Side-chain substitutions in a nanobody directed at a Streptomyces protein

The target is a pyridoxamine 5'-phosphate oxidase family protein from Streptomyces.

Target sequence: MVQNDAFRALDRQECLRLLAKVPVGRVVYTRQALPAVLPVNFVLDTDASVLLCTSAASELARAIDGVVVAFEGDELDPVTRSGWSVVVTGRAAVVTDSAEHERLSRSGPTSWMPMRDEVFVRITSEMVTGRELTGTRTTM

Starting nanobody, numbered sequentially rather than by an antibody scheme: EVKLVESGGGLVQPGGSLRLSCAASGSTSSIVSTGWYRQTPGKQRDLVADITRSGLAFYGDSVKGRFTISRDNTKNTVYLQMNSLKPEDTAVYYCYGLKHYSPPYWGQGTQVTVSS

Predicted structure:
Amino acid sequence: MVQNDAFRALDRQECLRLLAKVPVGRVVYTRQALPAVLPVNFVLDTDASVLLCTSAASELARAIDGVVVAFEGDELDPVTRSGWSVVVTGRAAVVTDSAEHERLSRSGPTSWMPMRDEVFVRITSEMVTGRELTGTRTTM
Amino acid sequence: EVKLVESGGGLVQPGGSLRLSCAASGSTSSIVSTGWYRQTPGKQRDLVADITRSGLAFYGDSVKGRFTISRDNTKNTVYLQMNSLKPEDTAVYYCYGLKHYSPPYWGQGTQVTVSS
Repeated sequence: MVQNDAFRALDRQECLRLLAKVPVGRVVYTRQALPAVLPVNFVLDTDASVLLCTSAASELARAIDGVVVAFEGDELDPVTRSGWSVVVTGRAAVVTDSAEHERLSRSGPTSWMPMRDEVFVRITSEMVTGRELTGTRTTM
Repeated sequence: EVKLVESGGGLVQPGGSLRLSCAASGSTSSIVSTGWYRQTPGKQRDLVADITRSGLAFYGDSVKGRFTISRDNTKNTVYLQMNSLKPEDTAVYYCYGLKHYSPPYWGQGTQVTVSS
């Protein structure tokens, strides 16, 4: 048993600060009574909610609207055996307010692929948990 | 390449206020967050505050409630408003800009001294 600080639990601010530094995460949801995982581009909004941009025709938006999902982001380096992982658990909702949609079109997540009829999905950061595997401390 | 131009700082009495600024130029669209660390002699740098492109702000525990970080997107500039300053806030404040998958860019540092 390792009794040192190989894994450190992260608090909410630490989790969100780390999550904000990566451009891609994974939505974990239920599809046809089975777990599904989909990598997506995202950003954190000013209230720390997770914002996704997808197509209106997308199965993802329909599958998660109004449902509690998980969203995971990480940065792991197998050479140094260090990094972190963060999970946000919360309710997903398709953004329907036209003023909010307009704001997100200007400043929200950008897809790496062109989209028609873009739809934004917000995952409220109701529960945020994370762990860090610490090697050499870095002061940036 | 990104250049960070720091300004502000100086000497102030306890309870006073200062405003730091950090203006970014160059390839700024790739910067995902901008903020400050501070360092006292003989100690490691500590996070003061940073802010993402979307405006989500984070603060170190010792400054929470007293400092406010903000950004002006039209000037590519981030500001740190420091209120209720204490002698413990005396340090060199380093602006930094973070990019995905690369080392951060650092400014040259700005001295803040809080003393009567």

All structures and effects on binding described here are computed predictions, not measurements.

The first mutant is Phe58→Met/Tyr96→Arg. Binder Phe58, in CDR2, lies against the target's helical Gln13, Leu16 and Arg17, while Tyr96, in CDR3, hydrogen-bonds to that arginine. The pair sharply lowers predicted affinity, and no reliable binding mode emerges. Lost aromatic packing or repulsion between the arginines could be responsible.

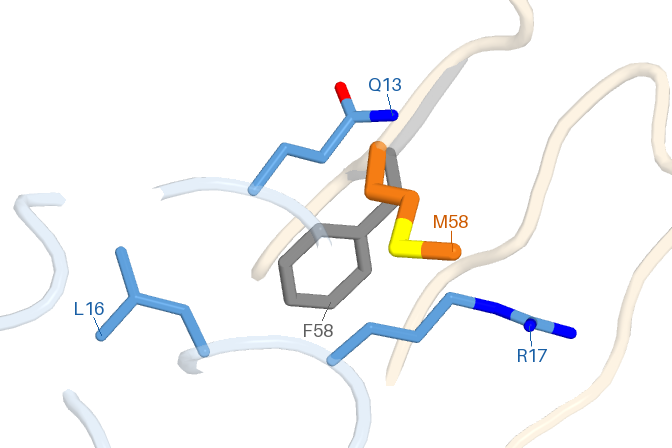
Phe58→Met is overlaid on the earlier pose beside target Gln13, Leu16 and Arg17, with the old side chain gray, the new one orange and target residues blue. In every panel, a dashed line is a polar contact in that particular model; the text follows the consensus of the predictions, so the two can differ.

In Gly55→Ala/Tyr59→Ser, the original glycine grazes target Thr46, and the tyrosine's backbone hydrogen-bonds to target Gln13. Predicted binding drops, and the binder's placement becomes uncertain. Serine could make the same backbone bond, so the cause may lie in the shape of CDR2.

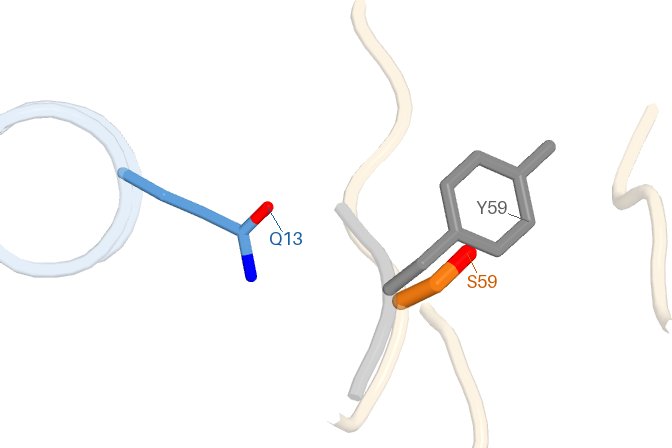
Tyr59→Ser is shown with target Gln13.

Phe58→Tyr/Tyr101→Leu alters the ring lying on the target helix and a CDR3 ring resting on target Pro23. The combination is predicted to be strongly unfavorable for binding. Without a dependable model of the complex, the added hydroxyl and the lost ring remain equally plausible causes.

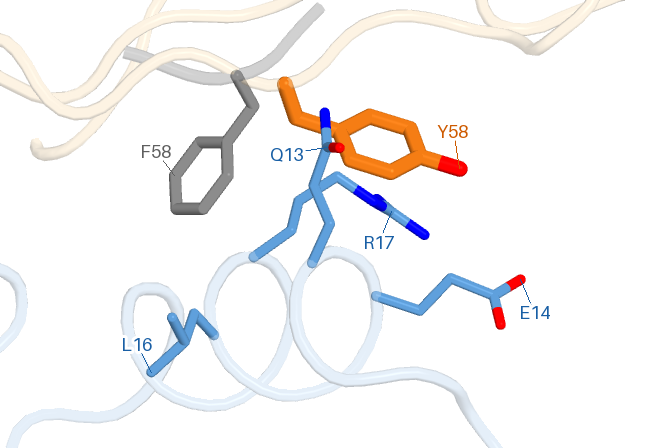
Phe58→Tyr is shown with target Gln13, Glu14, Leu16 and Arg17.

Asp50→Ser/Thr52→Lys replaces an aspartate that packs against target Arg17 and forms a salt bridge with it, and a threonine that brushes target Ala20. This mutant is expected to bind far less strongly than the working design. Its position is unresolved, but removing an acid and adding a base probably suits this positively charged patch poorly.

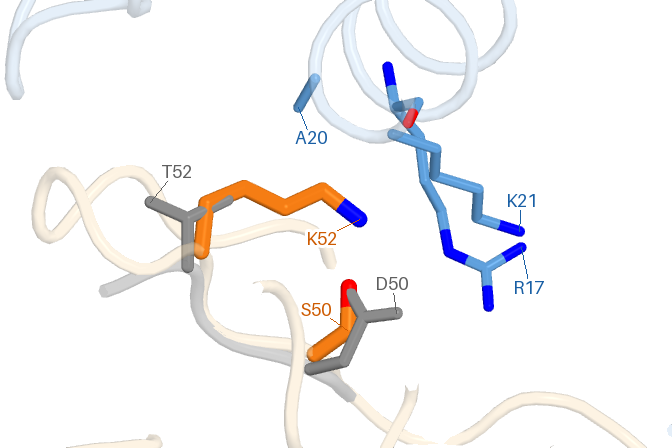
Asp50→Ser/Thr52→Lys is overlaid on the earlier pose beside target Arg17, Ala20 and Lys21.

Asp50→Leu changes only the salt-bridge partner of target Arg17. The computed effect is strongly unfavorable, with no convincing docked arrangement. Leucine is similar in size to aspartate but cannot pair with arginine, which suggests that the charge matters here.

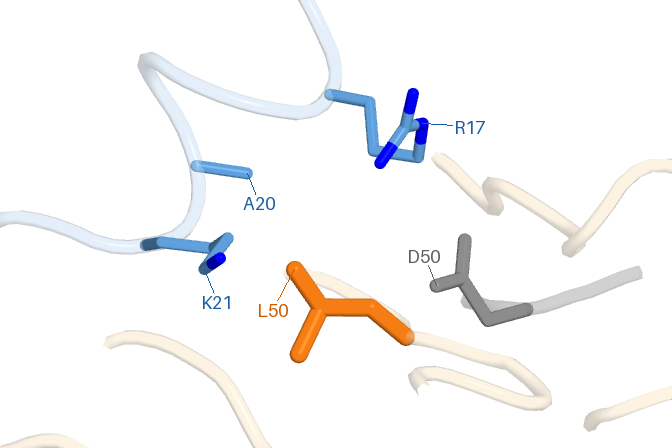
Asp50→Leu is shown with target Arg17, Ala20 and Lys21.

Leu56→His replaces a CDR2 side chain nestled against target Leu44, Thr46 and Ala48. The mutant is predicted to bind much less tightly than the working design and cannot be placed reliably. A flat, polar ring probably fits this site less well than leucine does.

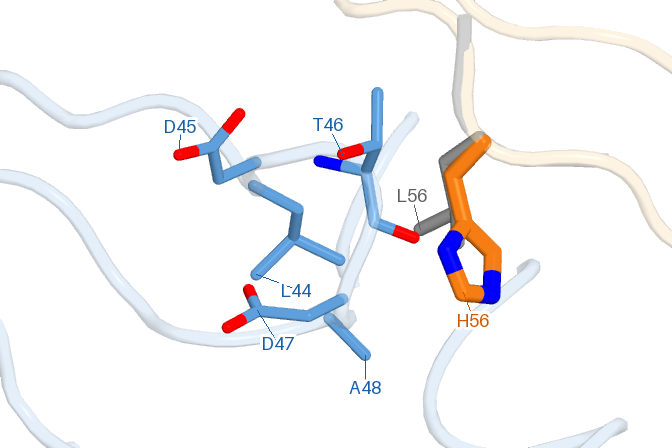
Leu56→His is overlaid on the earlier pose beside target residues Leu44 through Ala48.

Val32→Ile enlarges a CDR1 residue that has no consistent contact with the target. This leaves predicted affinity about unchanged, and the starting sequence remains the working design. Ile32 reaches target Lys21, but that contact apparently adds little by itself.

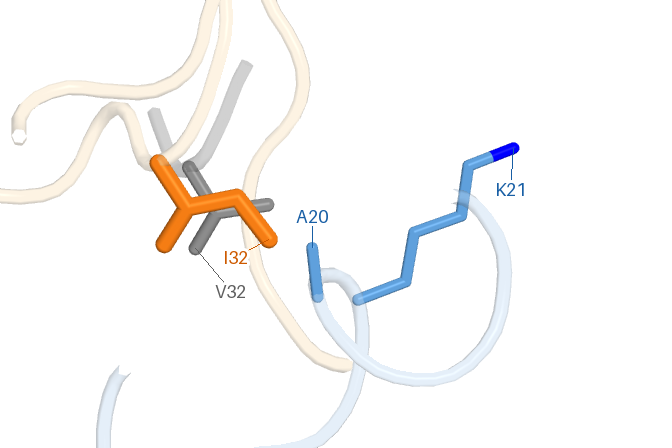
Val32→Ile is shown with target Ala20 and Lys21.

His100→Tyr changes a CDR3 residue that lies against target Lys21, Val22 and Pro23 and hydrogen-bonds to the Lys21 backbone. Predicted binding rises, and the mutant becomes the working design. Tyr100 keeps the packing but loses the hydrogen bond, so its larger ring may cover this surface well enough to outweigh the loss.

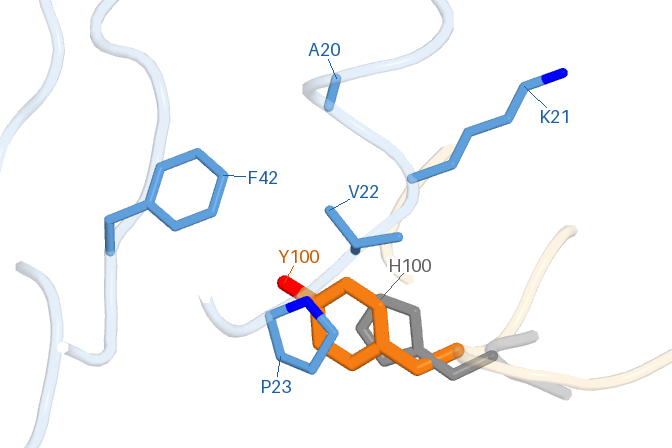
His100→Tyr is shown with target Ala20, Lys21, Val22, Pro23 and Phe42.

Leu56→Ile/Tyr59→Ser alters the leucine beside target Leu44, Thr46 and Ala48, together with the residue whose backbone bonds to target Gln13. The pair is modelled as highly unfavorable for binding and yields no trustworthy complex. Isoleucine branches nearer the backbone and may fit poorly, although Ser59 also appeared in an earlier weakened mutant.

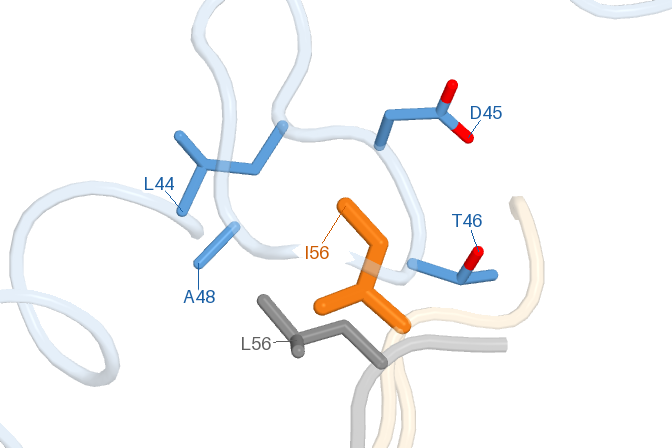
Leu56→Ile is shown with target Leu44, Asp45, Thr46 and Ala48.

Val32→Phe/Leu56→Ile combines the same leucine substitution with a change to the valine, which now just reaches target Ala20. This mutant is expected to bind far more weakly than the working design, and its orientation is uncertain. The recurrence of Ile56 casts suspicion on it, but crowding by Phe32 cannot be excluded.

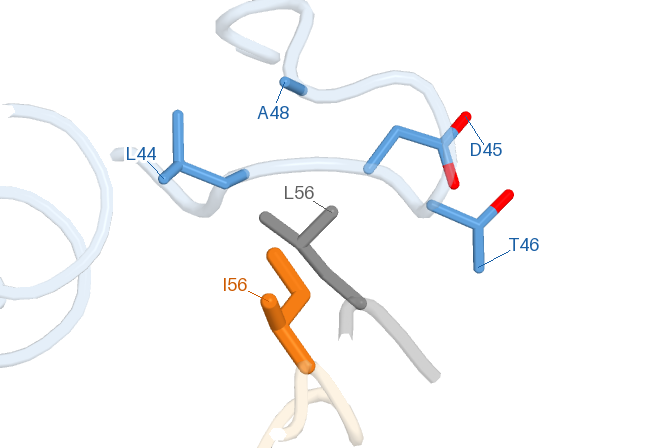
Leu56→Ile is shown in this mutant beside target Leu44, Asp45, Thr46 and Ala48.

Val32→Ile/Ser54→Thr changes that valine near target Ala20 and a CDR2 serine that hydrogen-bonds to the backbone of target Leu44. The computed effect is favorable, and both substitutions enter the working design. Ile32 meets target Lys21. Thr54 retains the serine's bond, lies against target Val43 and Asp45, and bonds through its own backbone to target Thr46. Since Ile32 alone was neutral in an earlier background, threonine probably contributes more, by adding a methyl group while preserving the hydroxyl.

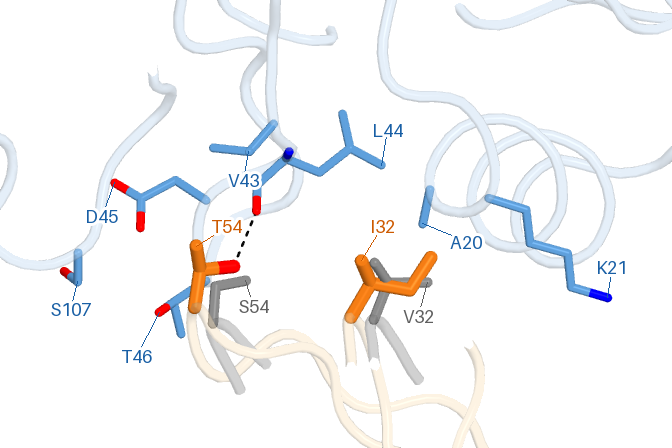
Val32→Ile/Ser54→Thr is shown with target Ala20, Lys21, Val43 through Thr46, and Ser107.

Ser30→Gly/Ala57→Lys changes residues in CDR1 and CDR2 that make no sustained contact with the target. Predicted binding stays about level, and neither substitution is kept. The new residues also fail to engage the target, which probably explains the indifference.

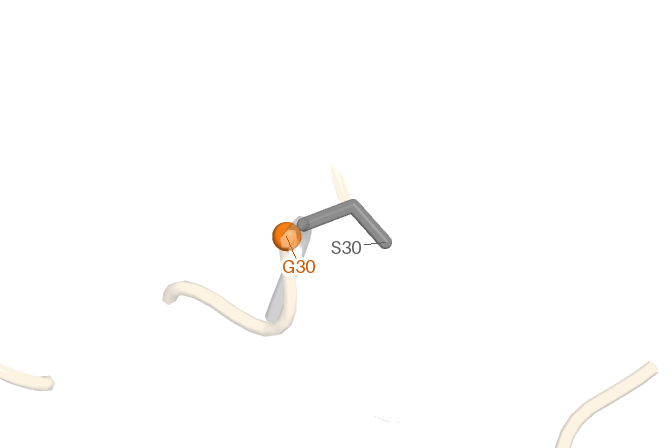
Ser30→Gly is shown, with no target residue near enough to draw.

Ser30→Gly/Ser33→Met replaces two CDR1 serines, neither in regular contact with the target. The pair is predicted to favor binding and joins the working design. Met33 reaches target Lys21, Gly30 still has no lasting contact, and binder Thr54 loses its backbone bond to target Thr46. Methionine packing along the lysine's hydrocarbon stem is a plausible explanation, although neither substitution is tested alone.

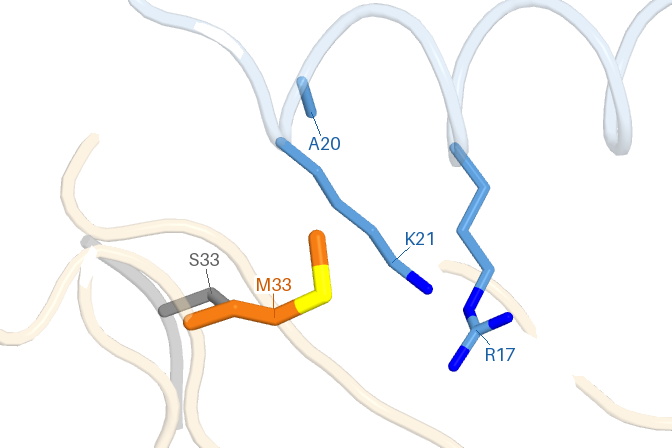
Ser33→Met is shown with target Arg17, Ala20 and Lys21.

Leu56→Tyr/Tyr100→Val enlarges the residue against target Leu44, Thr46 and Ala48 and shrinks the one covering target Lys21, Val22 and Pro23. The mutant is expected to bind far less strongly than the working design. Tyr56 hydrogen-bonds to target Gln13 and touches Leu16, Thr46, Asp47 and Ala48, but leaves Leu44, while Val100 retains only target Pro23. Binder Phe58 also exchanges target Gln13 for Ala20. The new contacts apparently cannot offset disturbed packing at one or both sites.

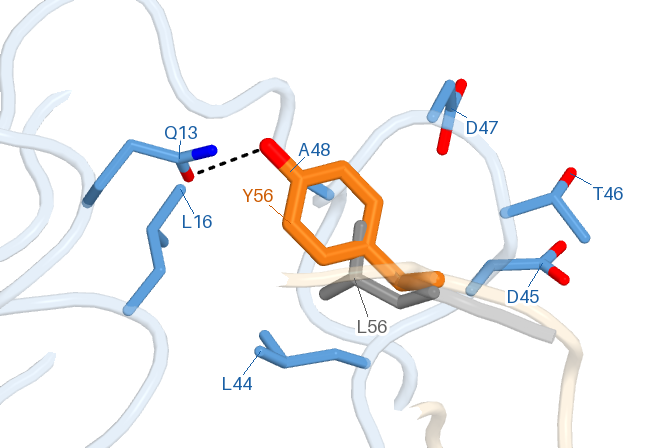
Leu56→Tyr is shown with target Gln13, Leu16 and Leu44 through Ala48.

In Tyr59→Phe/Leu98→Glu, the original tyrosine bonds through its backbone to target Gln13, and the CDR3 leucine rests on target Lys21. The computed effect is roughly neutral, so the working design stands. Phe59 keeps the backbone bond, Glu98 adds a salt bridge while still packing against Lys21, and binder Tyr101 gains contact with target Glu75. The cost of stripping water from the charges may cancel the benefit of pairing them.

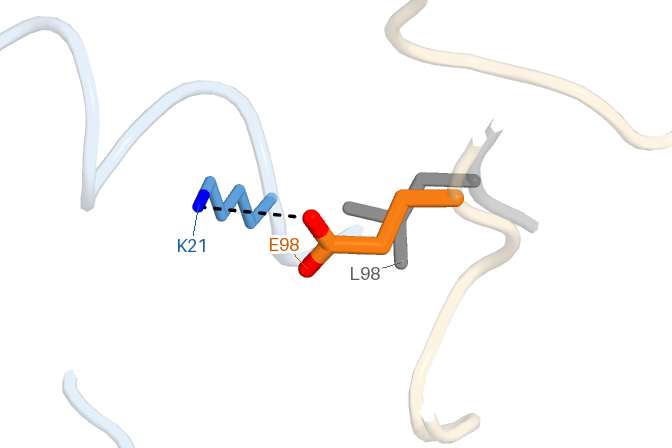
Leu98→Glu is shown with target Lys21.

Thr52→Val swaps a hydroxyl for a methyl group on a residue that only skims target Ala20. The mutant is predicted to bind about as tightly as the working design and is not retained. Val52 lightly touches target Ala20 and Leu44, and binder Thr54 gains packing with target Val43 and Leu44. The hydroxyl at this marginal position therefore seems dispensable.

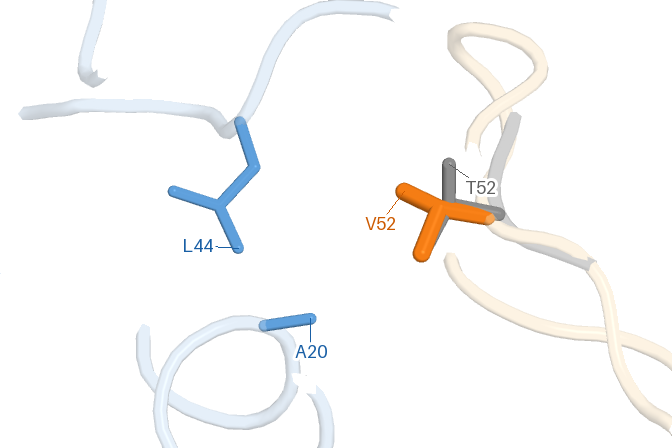
Thr52→Val is shown with target Ala20 and Leu44.

Tyr100→Met/Tyr101→Phe alters the ring spanning target Lys21, Val22 and Pro23 and its neighbor on Pro23. The substitutions lower predicted affinity and are discarded. Met100 keeps target Val22 and Pro23 but loses Lys21, and Phe101 has no persistent contact. Reduced coverage of this surface is the likely cause, though the share of each substitution is unknown.

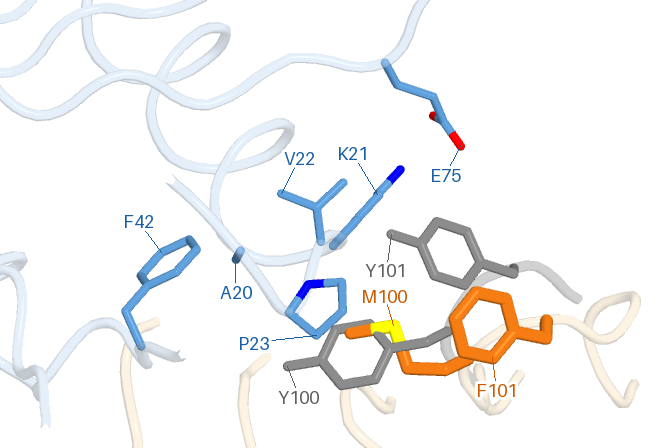
Tyr100→Met/Tyr101→Phe is shown with target Ala20 through Pro23, Phe42 and Glu75.

The best design overall carries Ser30→Gly/Val32→Ile/Ser33→Met/Ser54→Thr/His100→Tyr. Its interface is modelled with confidence, and its predicted binding is far better than that of the starting nanobody.

Final sequence: EVKLVESGGGLVQPGGSLRLSCAASGSTSGIIMTGWYRQTPGKQRDLVADITRTGLAFYGDSVKGRFTISRDNTKNTVYLQMNSLKPEDTAVYYCYGLKYYSPPYWGQGTQVTVSS

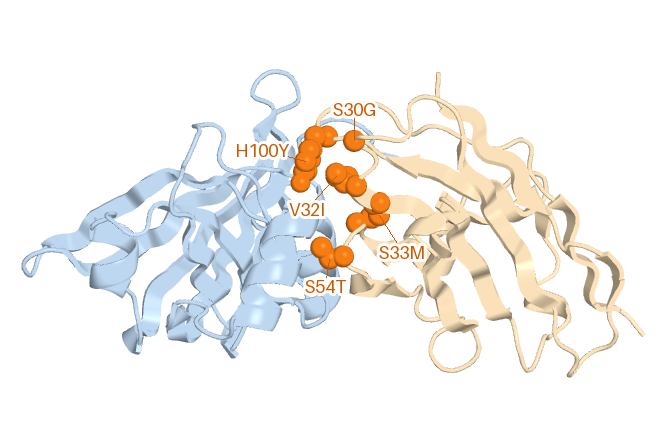
The final complex is shown with the target pale blue, the binder pale orange and the side chains that differ from the start as orange spheres.

The predictions favor a binder that surrounds target Arg17, with an acid at position 50, hydrogen bonds from Tyr37 and Tyr96, and packing from Leu47 and Phe58. Of these, only Asp50 is tested in isolation. Along the target's Leu44 to Ala48 segment, they favor the small, hydroxyl-bearing threonine at binder position 54 and leucine at 56, where every mutant carrying a replacement fares far worse. Around target Lys21 to Pro23, they favor nonpolar side chains at binder positions 32 and 33 and tyrosines at 100 and 101, while position 98 accepts leucine or glutamate.

The changes to avoid, on the same predictions, are removing the charge at 50, reshaping Leu56 and, on evidence from paired substitutions only, replacing Phe58, stripping the CDR3 tyrosines or adding positive charge near target Arg17. Binder positions 30 and 57 appear tolerant, as does 52 toward a side chain of similar size. An added contact, even a salt bridge, does not by itself ensure better predicted binding.